Designing a nanobody against a Halobacteroidaceae nucleotidyltransferase domain

The target is a polymerase beta nucleotidyltransferase domain-containing protein from Halobacteroidaceae, possibly just one domain of it: MNLNIYNEKIKDICEKEGIELMGVFGSVARGEEKDNSDIDIIIKYKKSDKSLFDLIRLENELTKLFGRKVDLLTDNSISPYIIDNVEKDLKLLYS

The starting binder is a 113-residue nanobody: DVQLQASGGGSVQAGGSLRLSCVASQNIAGLFFMGWYRQVPGSQRERVALIVLSVTSLAGSVEGRFTISRDNAKNSIYLQMNNLKPEDSAVYYCRANGFGDYWGQGTQVTVSS

Predicted structure:
Amino acid sequence: MNLNIYNEKIKDICEKEGIELMGVFGSVARGEEKDNSDIDIIIKYKKSDKSLFDLIRLENELTKLFGRKVDLLTDNSISPYIIDNVEKDLKLLYS
Amino acid sequence: DVQLQASGGGSVQAGGSLRLSCVASQNIAGLFFMGWYRQVPGSQRERVALIVLSVTSLAGSVEGRFTISRDNAKNSIYLQMNNLKPEDSAVYYCRANGFGDYWGQGTQVTVSS
């Protein structure tokens, strides 16, 4: 799956939502996704003033954009498993 | 393109300390992760320490002895290495990941008994 075709819309969303960094990891980042694979997205907000509702809204907006379910993570969600996957295959979408 | 320059290696006695520095050519706040890896000849390069966004992770073999830190104003990350052991002898590389994957040249650490 080539996410680069969404670069302009990703930029618009990140600017609107106050996102500092957005990356993709997992099977989609490796080009190994199956038809029903989720898109693993990890973000950092510029400010720590976002609610759970803000995250759910953003996750839904990205799901609509990509036409595939997005699993949205922040730095608050980082675990040893996530660190291993991020180190292995992360690709930056916005900075 | 990010250029990384590692420094601070050297020879020390077991139990000693060293501080490694890695300076990036651009603002490290825009990098998703940075870290330190080490390699002895004939072995695979192993992860020592990583900063992912705001979260740090250390290899189990160095936990309690090493600390990774970041100074965004100086575009630098550091590895403070305390209570060094002969097993810590290796070439240490810094790494950064952003729009590409970037590696520094490496700096030699030698710990003698």

Residues are numbered sequentially along each chain, not by an antibody scheme. All structures and binding changes described here are computational predictions, not experimental observations.

The site on the target spans a helix carrying Ile83, Asp84, Val86 and Glu87, strands carrying Leu21, Ile42, Lys44, Leu92 and Tyr94, and loop residues Asp75, Ile78, Leu90 and Ser95. The nanobody's CDR1 covers the strands and part of the helix, CDR2 lies around Ile78 and Ile83, and CDR3 reaches the target's C-terminal end. Binder Tyr37, Arg47 and Arg95 converge on target Glu87. Each mutant is built from, and compared with, the best design so far, called the working design.

Mutant 1. Changing Val52 to Glu in CDR2 is predicted to diminish binding sharply. The valine rests against target Ile83, whereas the mutant yields no reliable binding pose. There are no new contacts to read, but a carboxylate is probably costly to bury in such a nonpolar spot.

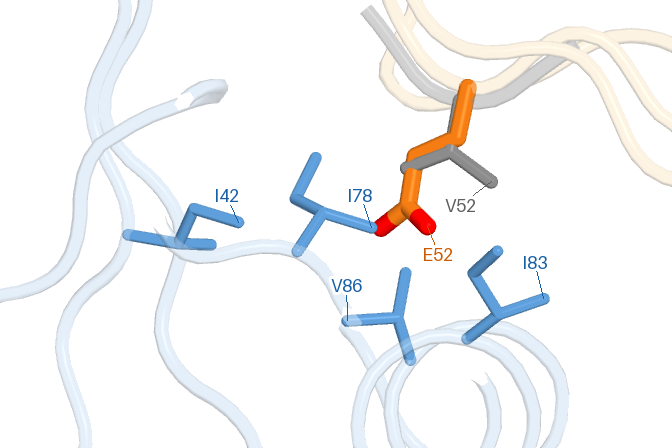
Val52 to Glu, laid onto the earlier design's pose near target Ile42, Ile78, Ile83 and Val86, with the old side chain gray, the new one orange and target residues blue. Only one of the repeated predictions is pictured each time, with dashes for its possible hydrogen bonds; the text counts only contacts that most of the models share.

Mutant 2. Phe33 to Leu, in CDR1, is computed to be roughly neutral. The ring touches target Val86 and Glu87, and the leucine keeps only Glu87, while binder Leu53 trades target Lys44 for Leu21. A smaller hydrophobic side chain seems adequate here, but with nothing gained, Phe33 stays.

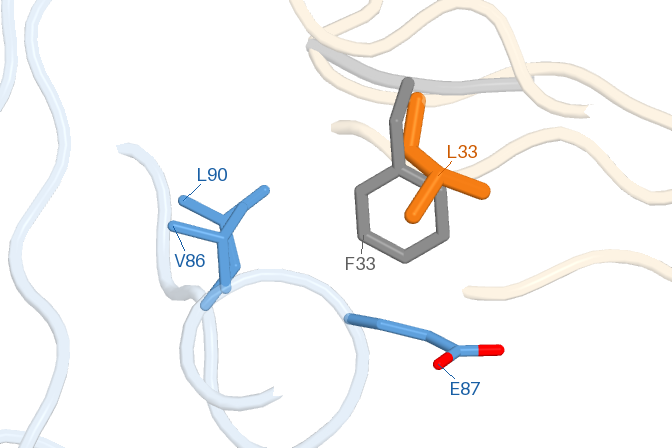
Phe33 to Leu beside target Val86, Glu87 and Leu90.

Mutant 3. Phe32 to Glu, also in CDR1, is expected to hurt badly. The phenylalanine fills a largely hydrophobic patch formed by target Leu21, Met22, Gly23, Ile42, Leu90 and Leu92. Glutamate holds on to Leu21 alone and brings its negative charge close to target Glu20. Binder Val52 also loses touch with target Ile83. Lost burial and charge repulsion probably both contribute.

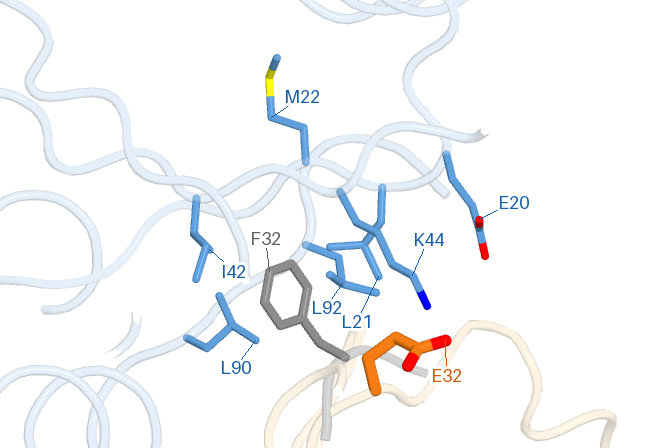
Phe32 to Glu among target Glu20, Leu21, Ile42, Leu90 and Leu92.

Mutant 4. Replacing Gly30 with Lys in CDR1 is predicted to boost binding. The glycine's backbone hydrogen bond to target Ser95 disappears, and the lysine only grazes target Leu21, Leu92 and Ser95. Nearby, binder Phe32 exchanges target Met22 and Gly23 for Val86. These contacts don't clearly explain the gain, though a positive charge may suit a site with several acidic residues. Lys30 joins the working design.

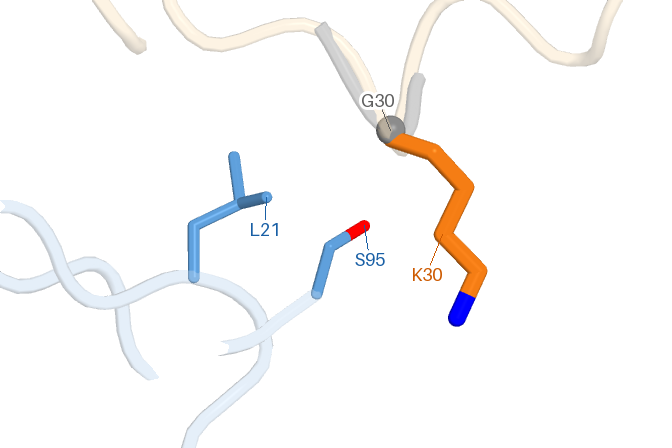
Gly30 to Lys near target Leu21 and Ser95.

Mutant 5. Together, Ala29 to Thr in CDR1 and Ser57 to Asn in CDR2 are computed to be favorable. Like the alanine, Thr29 just brushes target Glu20 and Leu21, and like the serine, Asn57 lies against target Ile83. The one listed change is that binder Arg70 no longer sits close to target Lys44, which may relieve repulsion between two positive charges. Neither substitution can be credited alone, and both are carried forward.

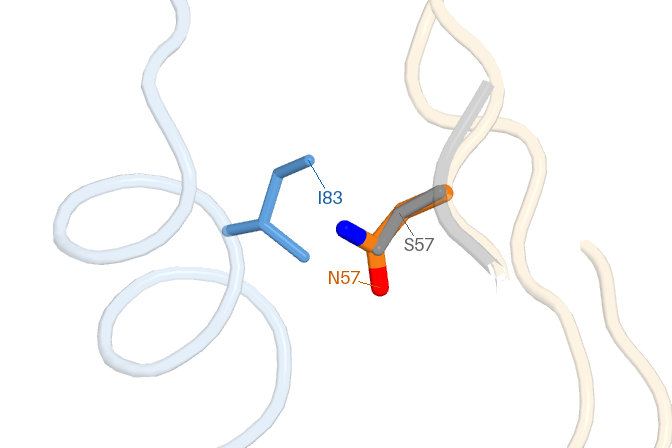
Ser57 to Asn next to target Ile83.

Mutant 6. Val52 to Leu is expected to hurt. The longer side chain leaves target Ile83 for Val86, which binder Phe32 stops touching as it picks up Met22. Binder Leu53 loses target Leu21, while binder Phe33 gains Leu90. Leucine is as nonpolar as valine, so the trouble is probably shape: it appears to crowd its neighbors into a poorer arrangement.

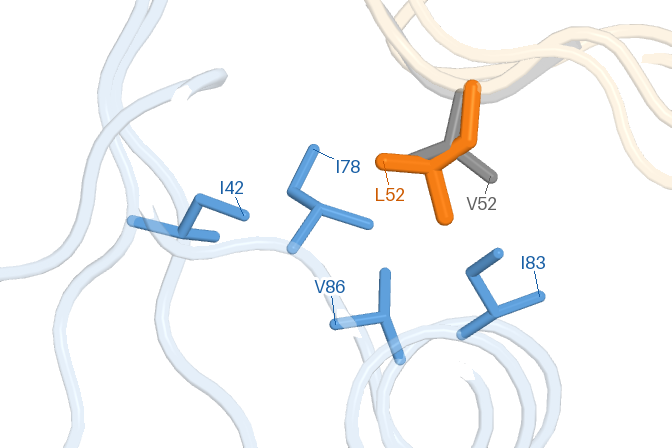
Val52 to Leu among target Ile42, Ile78, Ile83 and Val86.

Mutant 7. With Ser54 to Asp in CDR2, predicted binding is essentially unchanged. The serine hydrogen-bonds to target Asp75. Aspartate instead forms a salt bridge with target Lys44, but it sits near the like charge of Asp75, and binder Arg70 is again close to Lys44. Attraction and repulsion plausibly cancel, and the working design keeps Ser54.

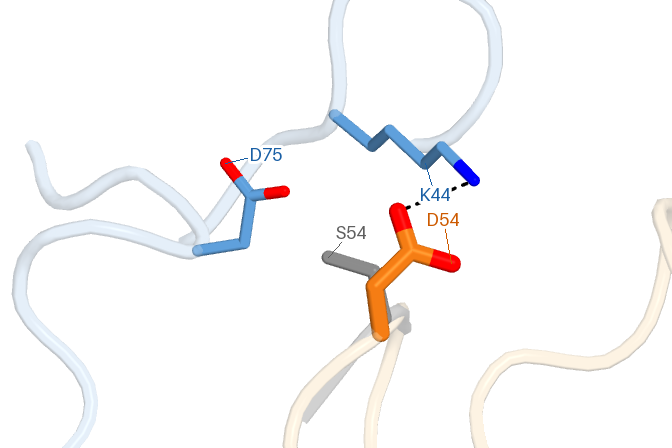
Ser54 to Asp with target Lys44 and Asp75.

Mutant 8. Pairing Phe32 to Ile with Asn57 to Ser is predicted to diminish binding. Isoleucine still reaches target Leu21, Leu90 and Leu92, but not Ile42 or Val86, and residue 57 meets target Ile83 either way. Poorer filling of the hydrophobic patch is a likely cause. However, the serine also undoes half of mutant 5, so the blame cannot be assigned. Neither substitution is kept.

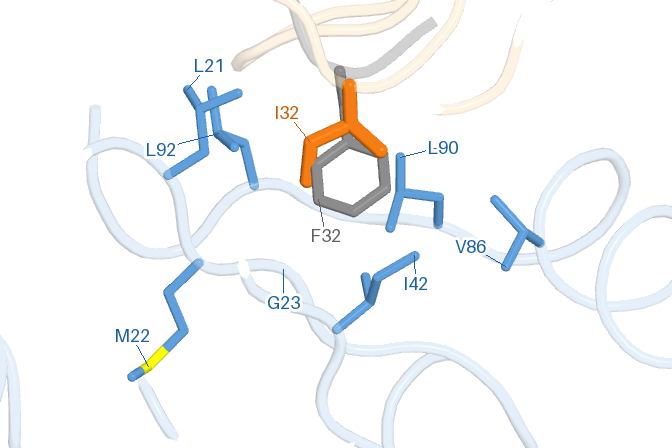
Phe32 to Ile amid target Leu21, Ile42, Val86, Leu90 and Leu92.

Mutant 9. The combination of Phe33 to Tyr in CDR1 and Phe99 to Tyr in CDR3 is computed to be unfavorable. Tyr33 keeps target Val86 and Glu87, adds Leu90 and hydrogen-bonds to the backbone of Glu87. Tyr99 keeps target Leu92 but gives up Tyr94 for Ser95, bonding to both its side chain and its backbone. The extra hydrogen bonds do not translate into a better design, and this pair alone cannot show which tyrosine is responsible.

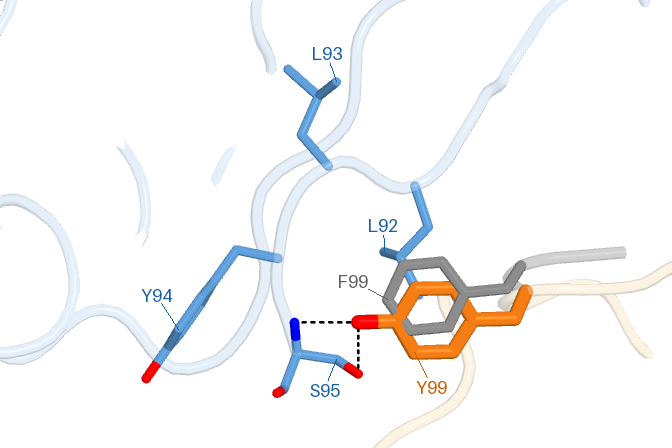
Phe99 to Tyr alongside target Leu92, Tyr94 and Ser95.

Mutant 10. On its own, Phe99 to Tyr is expected to hurt. The ring again swaps its contact with target Tyr94 for hydrogen bonds to Ser95. At an exposed chain end, such bonds may do little more than replace bonds to water, too little to repay the lost aromatic contact. This substitution could account for the previous result, leaving the effect of Tyr33 unsettled.

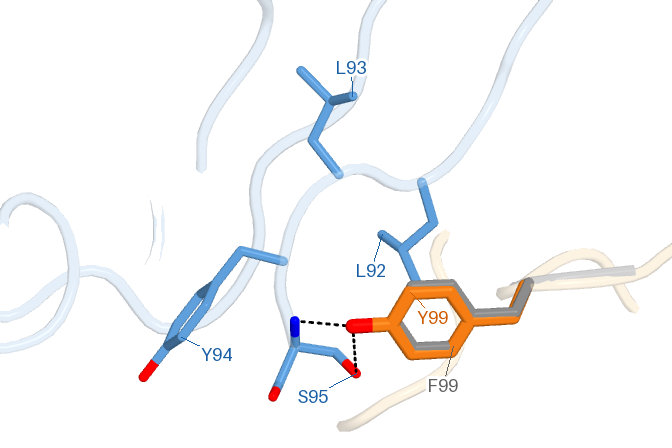
Phe99 to Tyr as a single substitution, with target Leu92, Tyr94 and Ser95.

Mutant 11. Binding is predicted to diminish with Phe99 to Glu. Where the ring lies against target Leu92 and Tyr94, glutamate makes only glancing contact with Leu92. The contacts of binder Phe32, Phe33 and Leu53 also shuffle. A flexible, charged side chain seems a poor stand-in for a flat, nonpolar one on this strand.

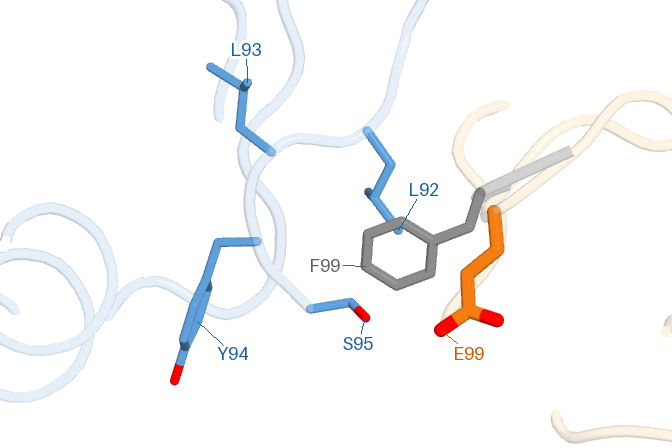
Phe99 to Glu near target Leu92, Tyr94 and Ser95.

Mutant 12. Asn97 to Lys, in CDR3, is expected to help. The asparagine hardly reaches target Leu90, while the lysine settles against it. No salt bridge appears, so the benefit may come from lysine's long hydrocarbon stem, which can cover a leucine while leaving the charged tip in water. Lys97 enters the working design.

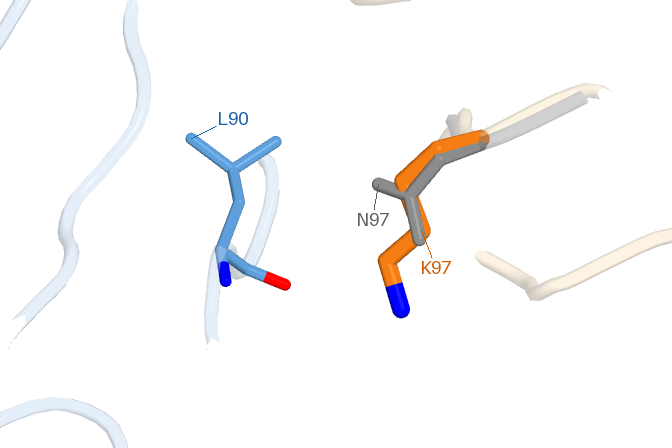
Asn97 to Lys beside target Leu90.

Mutant 13. Val52 to Trp is computed to be strongly unfavorable. In place of the valine's contact with target Ile83, tryptophan touches target Leu21, Met22, Ile42, Ile43, Lys44 and Leu92 and hydrogen-bonds to Asp75. These contacts belong to a different pose of the nanobody, so they are not additions to the existing interface. The bulky ring probably cannot fit where the valine sits.

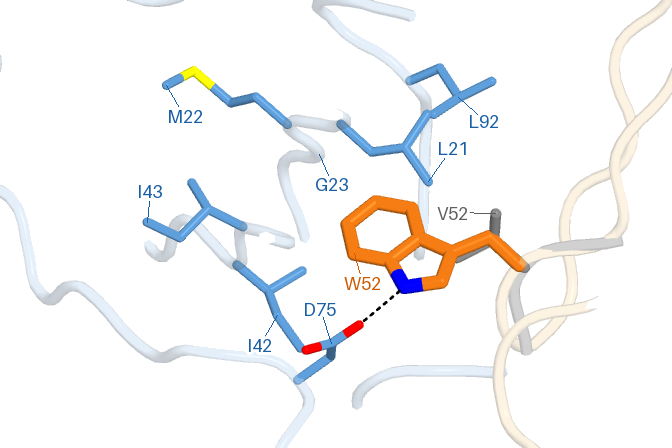
Val52 to Trp, with the old binder laid onto the new pose near target Leu21, Met22, Ile42, Asp75 and Leu92.

Mutant 14. Leu50 to Ile in CDR2, made along with Arg95 to Lys in CDR3, is predicted to diminish binding. Residue 50 stays in contact with target Glu87, but the arginine's salt bridge to Glu87 gives way to a faint touch from lysine. The lost bridge is the likelier cause, since lysine lacks arginine's reach and broad bonding head, though neither substitution is tested separately.

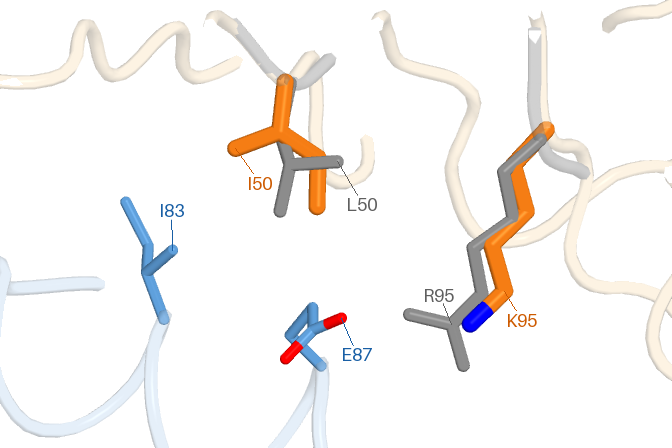
Leu50 to Ile and Arg95 to Lys, with target Ile83 and Glu87.

Mutant 15. Val55 to Thr, in CDR2, is expected to make little difference. Both side chains lean on target Ile78. Threonine has nearly the shape of valine, and the position seems to tolerate its hydroxyl without benefiting from it. Val55 remains.

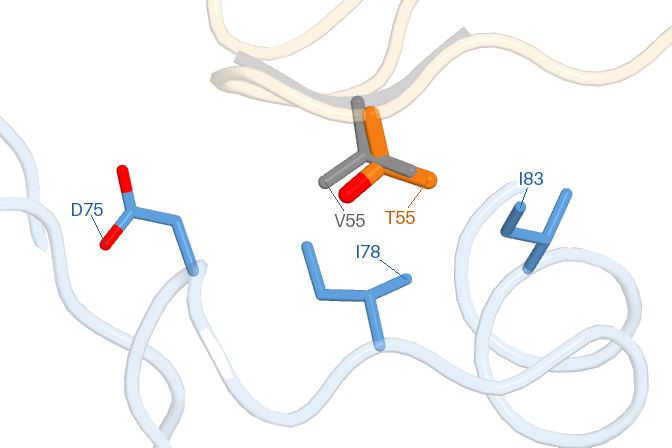
Val55 to Thr near target Asp75, Ile78 and Ile83.

Mutant 16. Phe99 to Ile is computed to be unfavorable. In the current working design the ring spans target Leu92, Tyr94 and Ser95, whereas isoleucine only skims Leu92. Binder Lys30 gains contact with Ser95, evidently without making up the loss. Being hydrophobic appears insufficient here, as all three replacements for Phe99 lose target Tyr94.

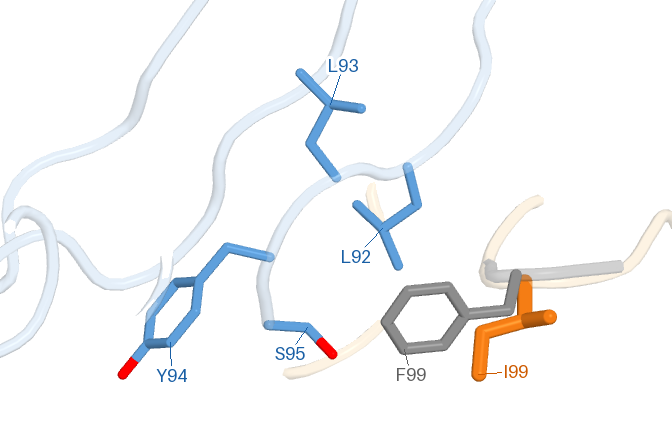
Phe99 to Ile facing target Leu92, Tyr94 and Ser95.

The best design overall is mutant 12, which carries Ala29 to Thr, Gly30 to Lys, Ser57 to Asn and Asn97 to Lys. It is predicted to bind far better than the starting nanobody, and its interface is modelled with confidence.

Its sequence is: DVQLQASGGGSVQAGGSLRLSCVASQNITKLFFMGWYRQVPGSQRERVALIVLSVTNLAGSVEGRFTISRDNAKNSIYLQMNNLKPEDSAVYYCRAKGFGDYWGQGTQVTVSS

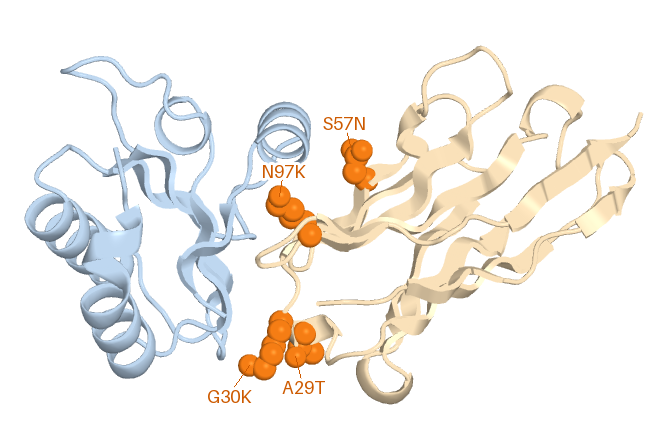
The final complex, with the target pale blue, the binder pale orange and the side chains that differ from the start as orange spheres.

So what does this target want from a binder? The predictions favor phenylalanine at binder position 32, filling the patch around target Leu21, Ile42, Leu90 and Leu92, and another at 99, reaching target Leu92 and Tyr94. They favor a compact valine at 52 against target Ile83. Arg95 is worth keeping in the group that meets target Glu87, along with Tyr37 and Arg47, although those two are never varied. Binder positions 33, 54 and 55 are more forgiving, accepting Leu, Asp and Thr respectively.

The predicted gains come from the margins of the interface: lysines at binder positions 30 and 97, and the Thr29 and Asn57 pair. The models argue against acidic side chains at 32, 52 or 99, against anything bulkier than valine at 52, and against giving up the contact with target Tyr94 for hydrogen bonds at the end of the target's chain.